Our target is the transcription antitermination protein NusB from a Chlamydiota bacterium: MSLNQSKFREIVYHFLFARPDSTDEVELLVKSLMHFHKTTKKNVLDAFSRYEKILSQVGKIDEAIQKTSKEYDAERITKAEKVAIELCAYEMLYDAEIPEKVAIAEAIRLTKKYGSKEGAGYVNAIMDTLYHQREAVS

Our starting design is a 78-residue minibinder: EEEEEEEEIEEIEIEVEEFEDLGDEGAPLIEFLKFFIKLWKQAPGISPKKRRFLLRIVKDLASILREFGKEEKRKKRQ

In silico complex, binder last:
């Protein structure tokens, strides 16, 4: 039985946060996340595949985040906030099956869960701007 | 080297206990942090690269927890 989308997204979030850069690190993290989320290897590997797709676009997403951040005169984005935006911006911009309101709401939820409450407002503003400027990101 | 890493983990564990005294806010972050600390402690015999990878994750999460904890302490004093 497949995971619901919120649980799946949290596993993807953890891969983006950790950013494993070798086969050994990936194998360790896969086993660890199976245990932490009490789920199957297939589910975690599916999330890893999603993570790899996000990484293929992350350069463009990060450029858009940086441009938008300068417009809001924000000096620092935390790692927790950036990872939430990277994941959910990918979904909003490149996954036709995910409505933009869902992607924005999930970015806020992940930021509140793994980051700070103050960061959620900032994440909301960034995601909204990315949506309104979405043709420029592609 | 390994002794310095153990001291860093112990300092982080003390900070986690102090933050838990502030209430239930941050519980998912604390759960995730504790999970990786446990993995790091269970890793003697794993390559130094894997131990450093786990330590990097722990340190990043602790940094986020410190910012969360500062915000919550300020709110409680007001």

The site is mostly helical. It offers nonpolar side chains, including the target's F17, A18, L28, L29 and F36, alongside charged ones such as K79, E81 and E118. The binder meets it with its second and third helices and a loop.

All structures and binding outcomes here are computational estimates, and none has been measured. Each trial makes replacements in the best design so far, which we call the parent sequence.

Trial 1 is E25T+F53Y, and predicted affinity is far lower. In the parent, loop residue E25 forms a salt bridge with the target's K117, while F53, in helix 3, rests against the target's A18, P20 and E25. Threonine gives up the charge, and tyrosine adds a hydroxyl that may be hard to accommodate. The variant has no reliable pose, and we cannot tell which replacement is responsible.

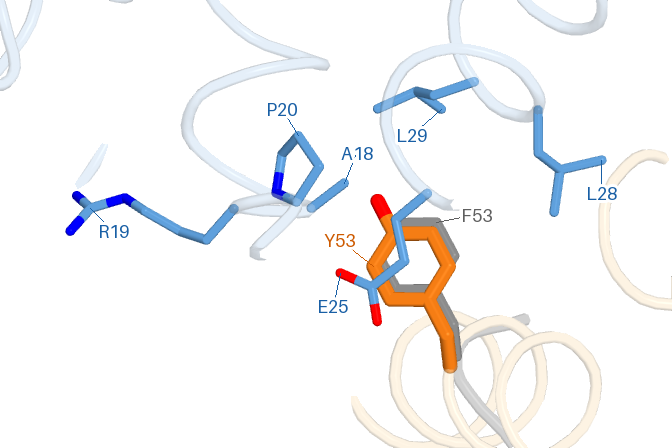
F53Y near the target's A18, P20 and E25, with the old side chain gray, the new one orange and target residues blue. Here and below, any dashes link polar atoms that lie close in one sampled model; only those that persist from model to model count as bonds in the text.

Trial 2, E13D+E71R, is predicted to boost binding. Position 13, in helix 1, makes no lasting target contact with either side chain. In helix 3, E71 places a negative charge beside the target's E118. Arginine instead forms salt bridges with E81 and E118, and hydrogen bonds to S116 and the backbone of R76. Turning repulsion into attraction is the likely explanation, although the replacements are not tested separately. Both are carried forward.

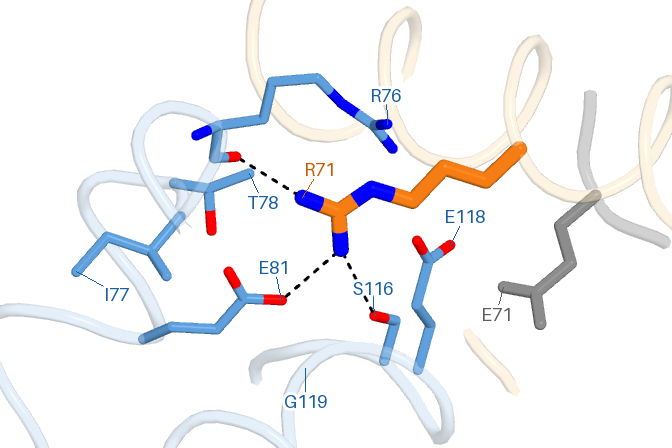
E71R with the target's R76, E81, S116 and E118.

In trial 3 we have L29F, which is inferior by the score. Leucine and phenylalanine at this helix 2 position both lean on the target's Y114, so the ring finds no new partner. Meanwhile, the binder's I64 loses touch with the target's T78, suggesting that the extra bulk shifts the fit.

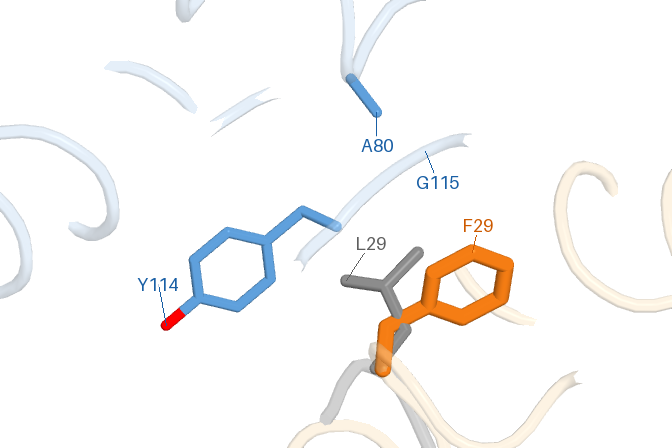
L29F beside the target's A80, Y114 and G115.

With E31D+R71D, trial 4, the modelled interaction gets much weaker. E31, in helix 2, only grazes the target's F36, whereas R71 is engaged with the target's acidic patch. Aspartate at 71 would bring negative charge back toward E81 and E118. That is a plausible cause, but no dependable pose emerges and E31D may contribute.

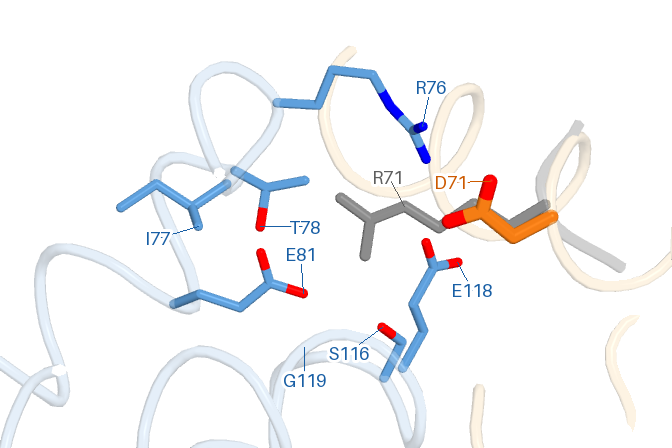
R71D, laid onto the parent's pose, near the target's R76, E81 and E118.

Trial 5 makes R71Y alone, and it is predicted to be very harmful. Tyrosine can hydrogen bond, but it has neither the charge for arginine's salt bridges nor its flexible reach toward the target's R76 backbone. The model cannot place this variant with confidence, so size alone appears to be no substitute for arginine.

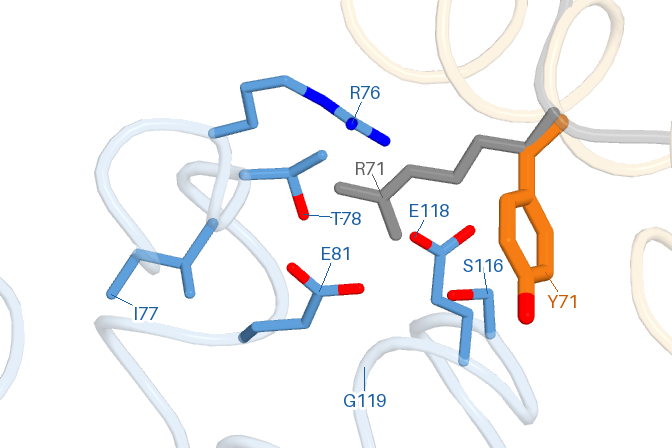
R71Y, laid onto the parent's pose, near the target's R76, E81 and E118.

For trial 6, E25L, predicted affinity is higher. In this parent, the loop glutamate lies against the target's S116 and hydrogen bonds to the backbone of K117. Leucine keeps the packing and drops the hydrogen bond, perhaps sparing the cost of pulling water away from a charge. Elsewhere, the binder's K75 gains a salt bridge with the target's E118, while its F68 and R71 lose contact with S116. E25L joins the parent sequence.

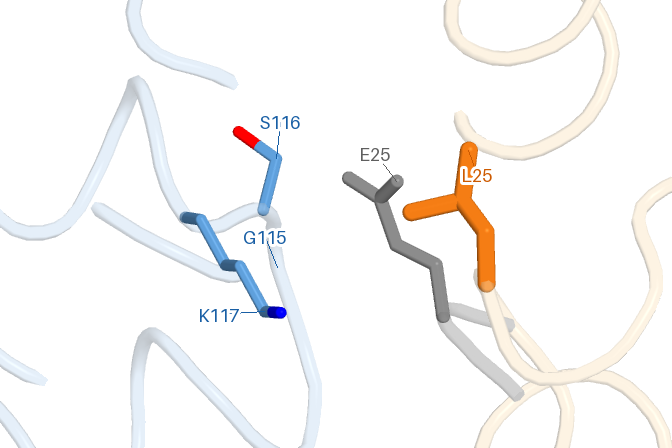
E25L beside the target's G115, S116 and K117.

Trial 7, R56H+K75R, is far inferior by the score. Both positions lie in helix 3. R56 hydrogen bonds to the backbone of the target's A18, despite sitting near the like charge of K79. The shorter histidine loses that bond and merely brushes K79. Arginine at 75 stays positive but does not keep lysine's salt bridge with E118. Either loss could matter.

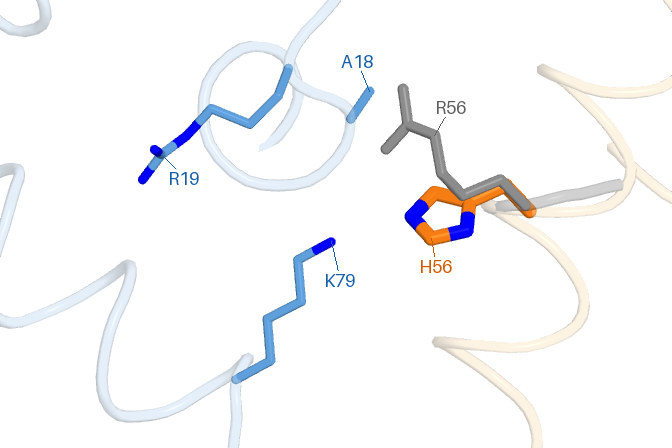
R56H near the target's A18, R19 and K79.

Trial 8 pairs I57T+D60L, which is predicted to diminish binding sharply. In helix 3, I57 covers the target's A18, and D60 touches F17 and K79, forming a salt bridge with the lysine. The replacements make a nonpolar contact more polar and remove a complementary charge. No trustworthy pose remains to show which is more costly.

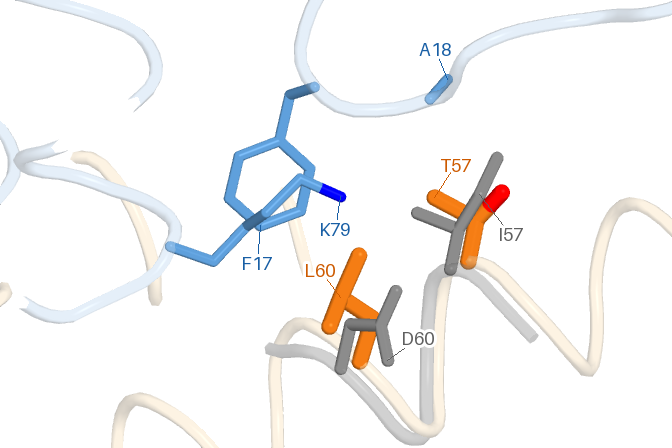
I57T+D60L near the target's F17, A18 and K79.

In trial 9, F36W, the modelled interaction gets much weaker. The binder's F36, in helix 2, sits against the target's L29. Tryptophan keeps that contact and also reaches S32, but the binder's I64 comes away from T78 and K79. The larger ring may gain local contact at the expense of the overall fit.

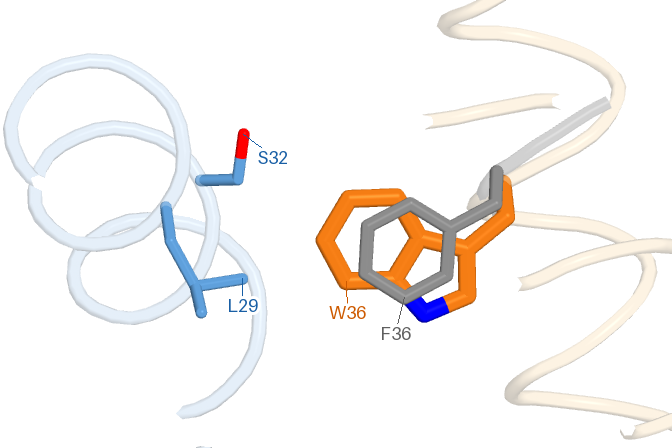
F36W against the target's L29 and S32.

Trial 10 is I57A, and predicted affinity falls a long way. Alanine suits a helix, but it removes most of the side chain that covers the target's A18, and the pose becomes uncertain. Since A18 is itself small, the binder probably has to supply the nonpolar bulk here.

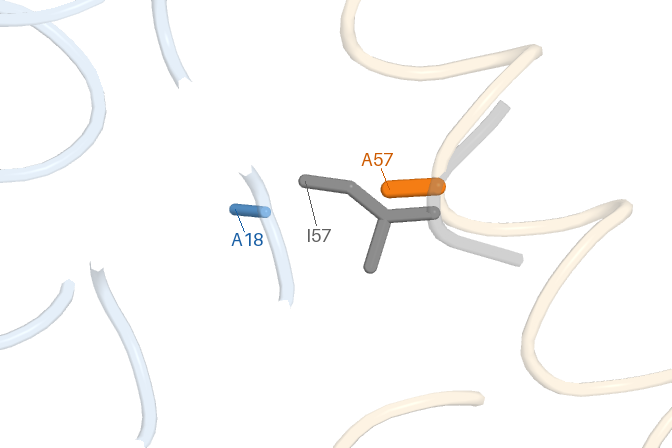
I57A opposite the target's A18.

F68Q, trial 11, is predicted to be strongly harmful. The helix 3 phenylalanine lies against the target's G115, where the absence of a side chain lets a ring approach the backbone. Glutamine hydrogen bonds to that backbone instead, while other contacts disappear, including the binder's I64 with T78 and its K75 with E118. The hydrogen bond seems a poor exchange for a broad, flat surface.

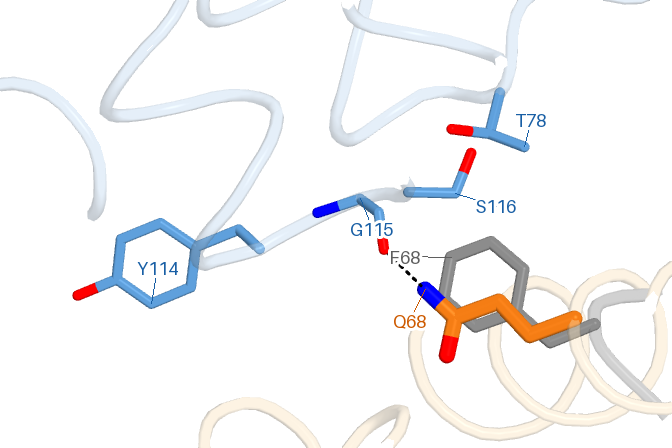
F68Q near the target's Y114, G115 and S116.

Trial 12 makes R71Q, and the result is greatly inferior by the score. In this parent, arginine hydrogen bonds to the target's R76 backbone. Glutamine loses that bond and only skims S116 and E118, and the binder's I64 slips off T78 and K79. Polarity alone is apparently insufficient, and the position seems to need both length and positive charge.

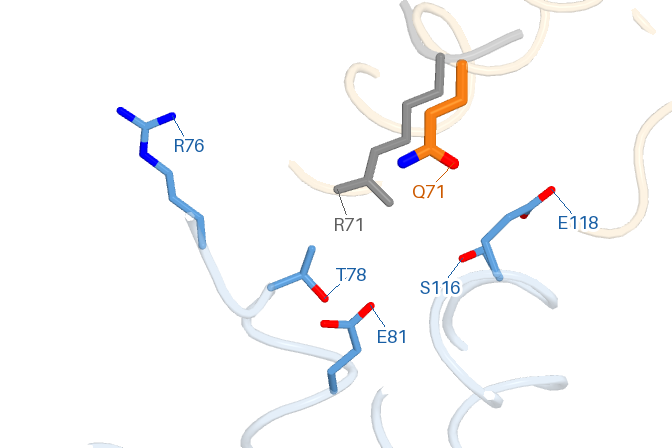
R71Q near the target's R76, S116 and E118.

For F32Y+L61Y, trial 13, predicted affinity is lower. F32, in helix 2, contacts the target's H14 and F36, and L61, in helix 3, contacts F17. The tyrosines keep these partners, and both hydrogen bond to H14, with Y32 also bonding to H37 and touching Y114. The added contacts do not explain the decline, though burying hydroxyls or crowding the surface could outweigh them.

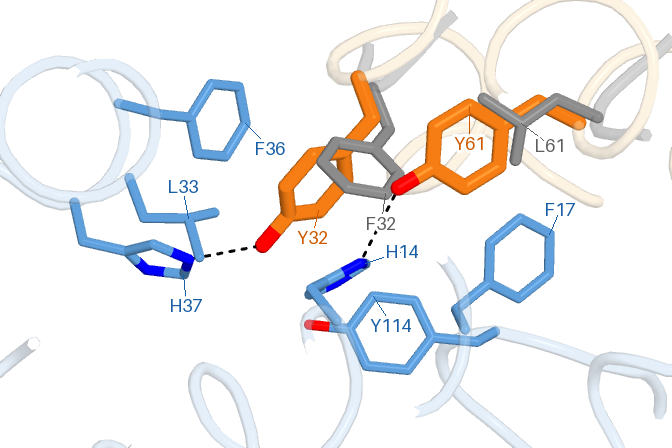
F32Y+L61Y with the target's H14, F17, F36, H37 and Y114.

In trial 14, I64V, the modelled interaction gets stronger. This helix 3 isoleucine touches the target's F17, T78, K79 and A80, whereas valine, one carbon smaller, keeps only F17 and T78. However, the binder's E67 now reaches T78 and its F68 reaches Y114, even as K75 loses its salt bridge with E118. The trim may let the helix settle more comfortably. I64V is carried forward.

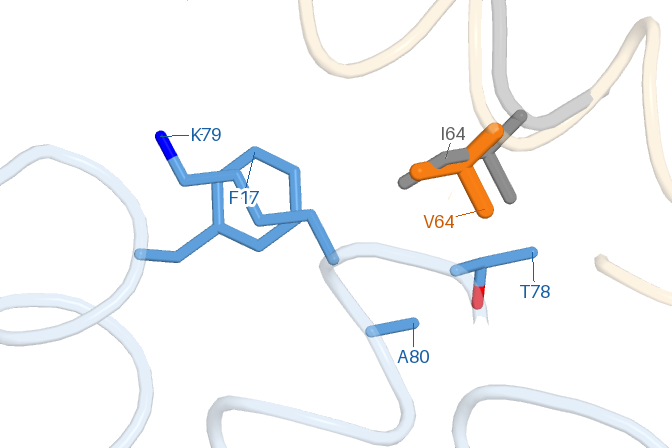
I64V near the target's F17, T78, K79 and A80.

Trial 15, L61I, is predicted to be harmless, with essentially no change. Both side chains meet the target's F17 from helix 3. They have the same size and nonpolar character, and the different branching appears to matter little. The parent keeps leucine.

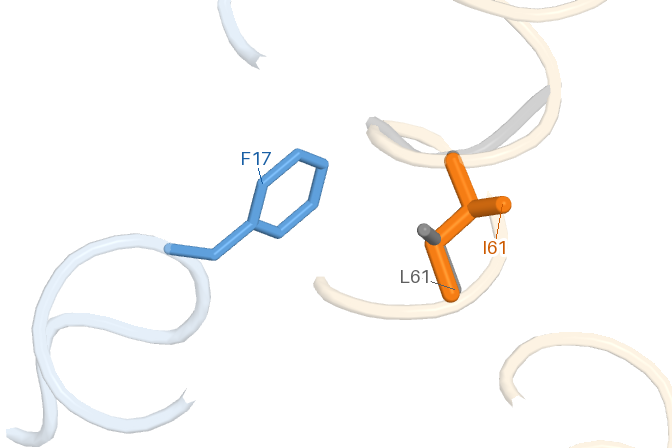
L61I beside the target's F17.

Trial 16 is L29M+K49R, and it is predicted to diminish binding. Methionine in helix 2 extends beyond leucine's partner, the target's Y114, to Y13, F17 and A80. At the binder's position 49, in helix 3, lysine hardly reaches the target's S22 and E25, while arginine packs against that glutamate. These gains do not account for the outcome, and neither replacement can be singled out.

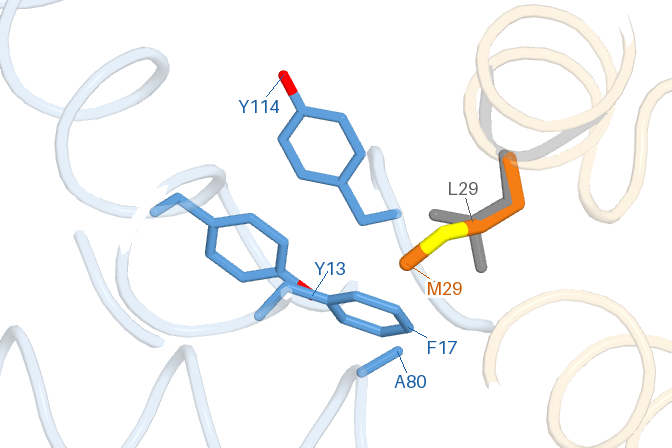
L29M among the target's Y13, F17, A80 and Y114.

The best design overall comes from trial 14 and carries E13D+E25L+I64V+E71R. It is far superior to the starting design by the score, and its modelled interface is confident.

Here is its sequence: EEEEEEEEIEEIDIEVEEFEDLGDLGAPLIEFLKFFIKLWKQAPGISPKKRRFLLRIVKDLASVLREFGKREKRKKRQ

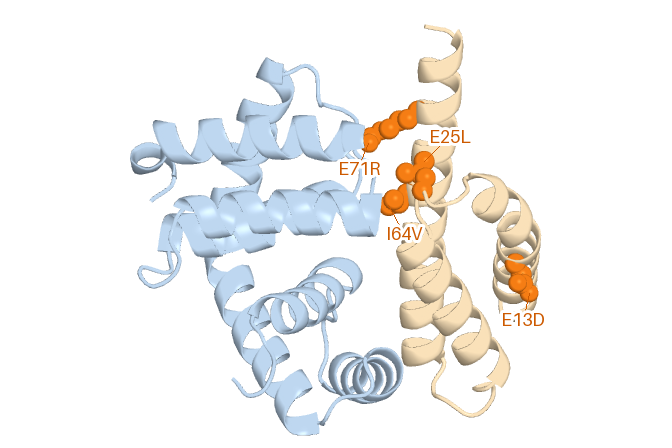
The final complex, with the target pale blue, the binder pale orange and the side chains that differ from the start as orange spheres.

So what does this target want? The predictions favor a closely fitted nonpolar face. On helix 2, the binder's L29 meets the target's Y114, and its F32, F35 and F36 cover the surface around the target's H14, L29, S32 and F36. On helix 3, F53 and a bulky aliphatic residue at 57 cover A18, leucine or isoleucine at 61 and a compact valine at 64 meet F17, and the F68 ring lies over G115. In the loop, leucine is preferred to glutamate at 25.

Around that face, the predictions favor a long, positive side chain at the binder's position 71, where arginine reaches the target's E81 and R76 backbone. They also support keeping R56 for its backbone hydrogen bonds and D60 opposite the target's K79, though those two are changed only in combination with other replacements.

The changes they disfavor are larger rings at the binder's 29 and 36, paired tyrosines at 32 and 61, alanine at 57, glutamine at 68, and neutral or acidic residues at 71. On this surface, extra contacts often come with weaker predicted binding, so judge each side chain by how well the whole interface fits around it.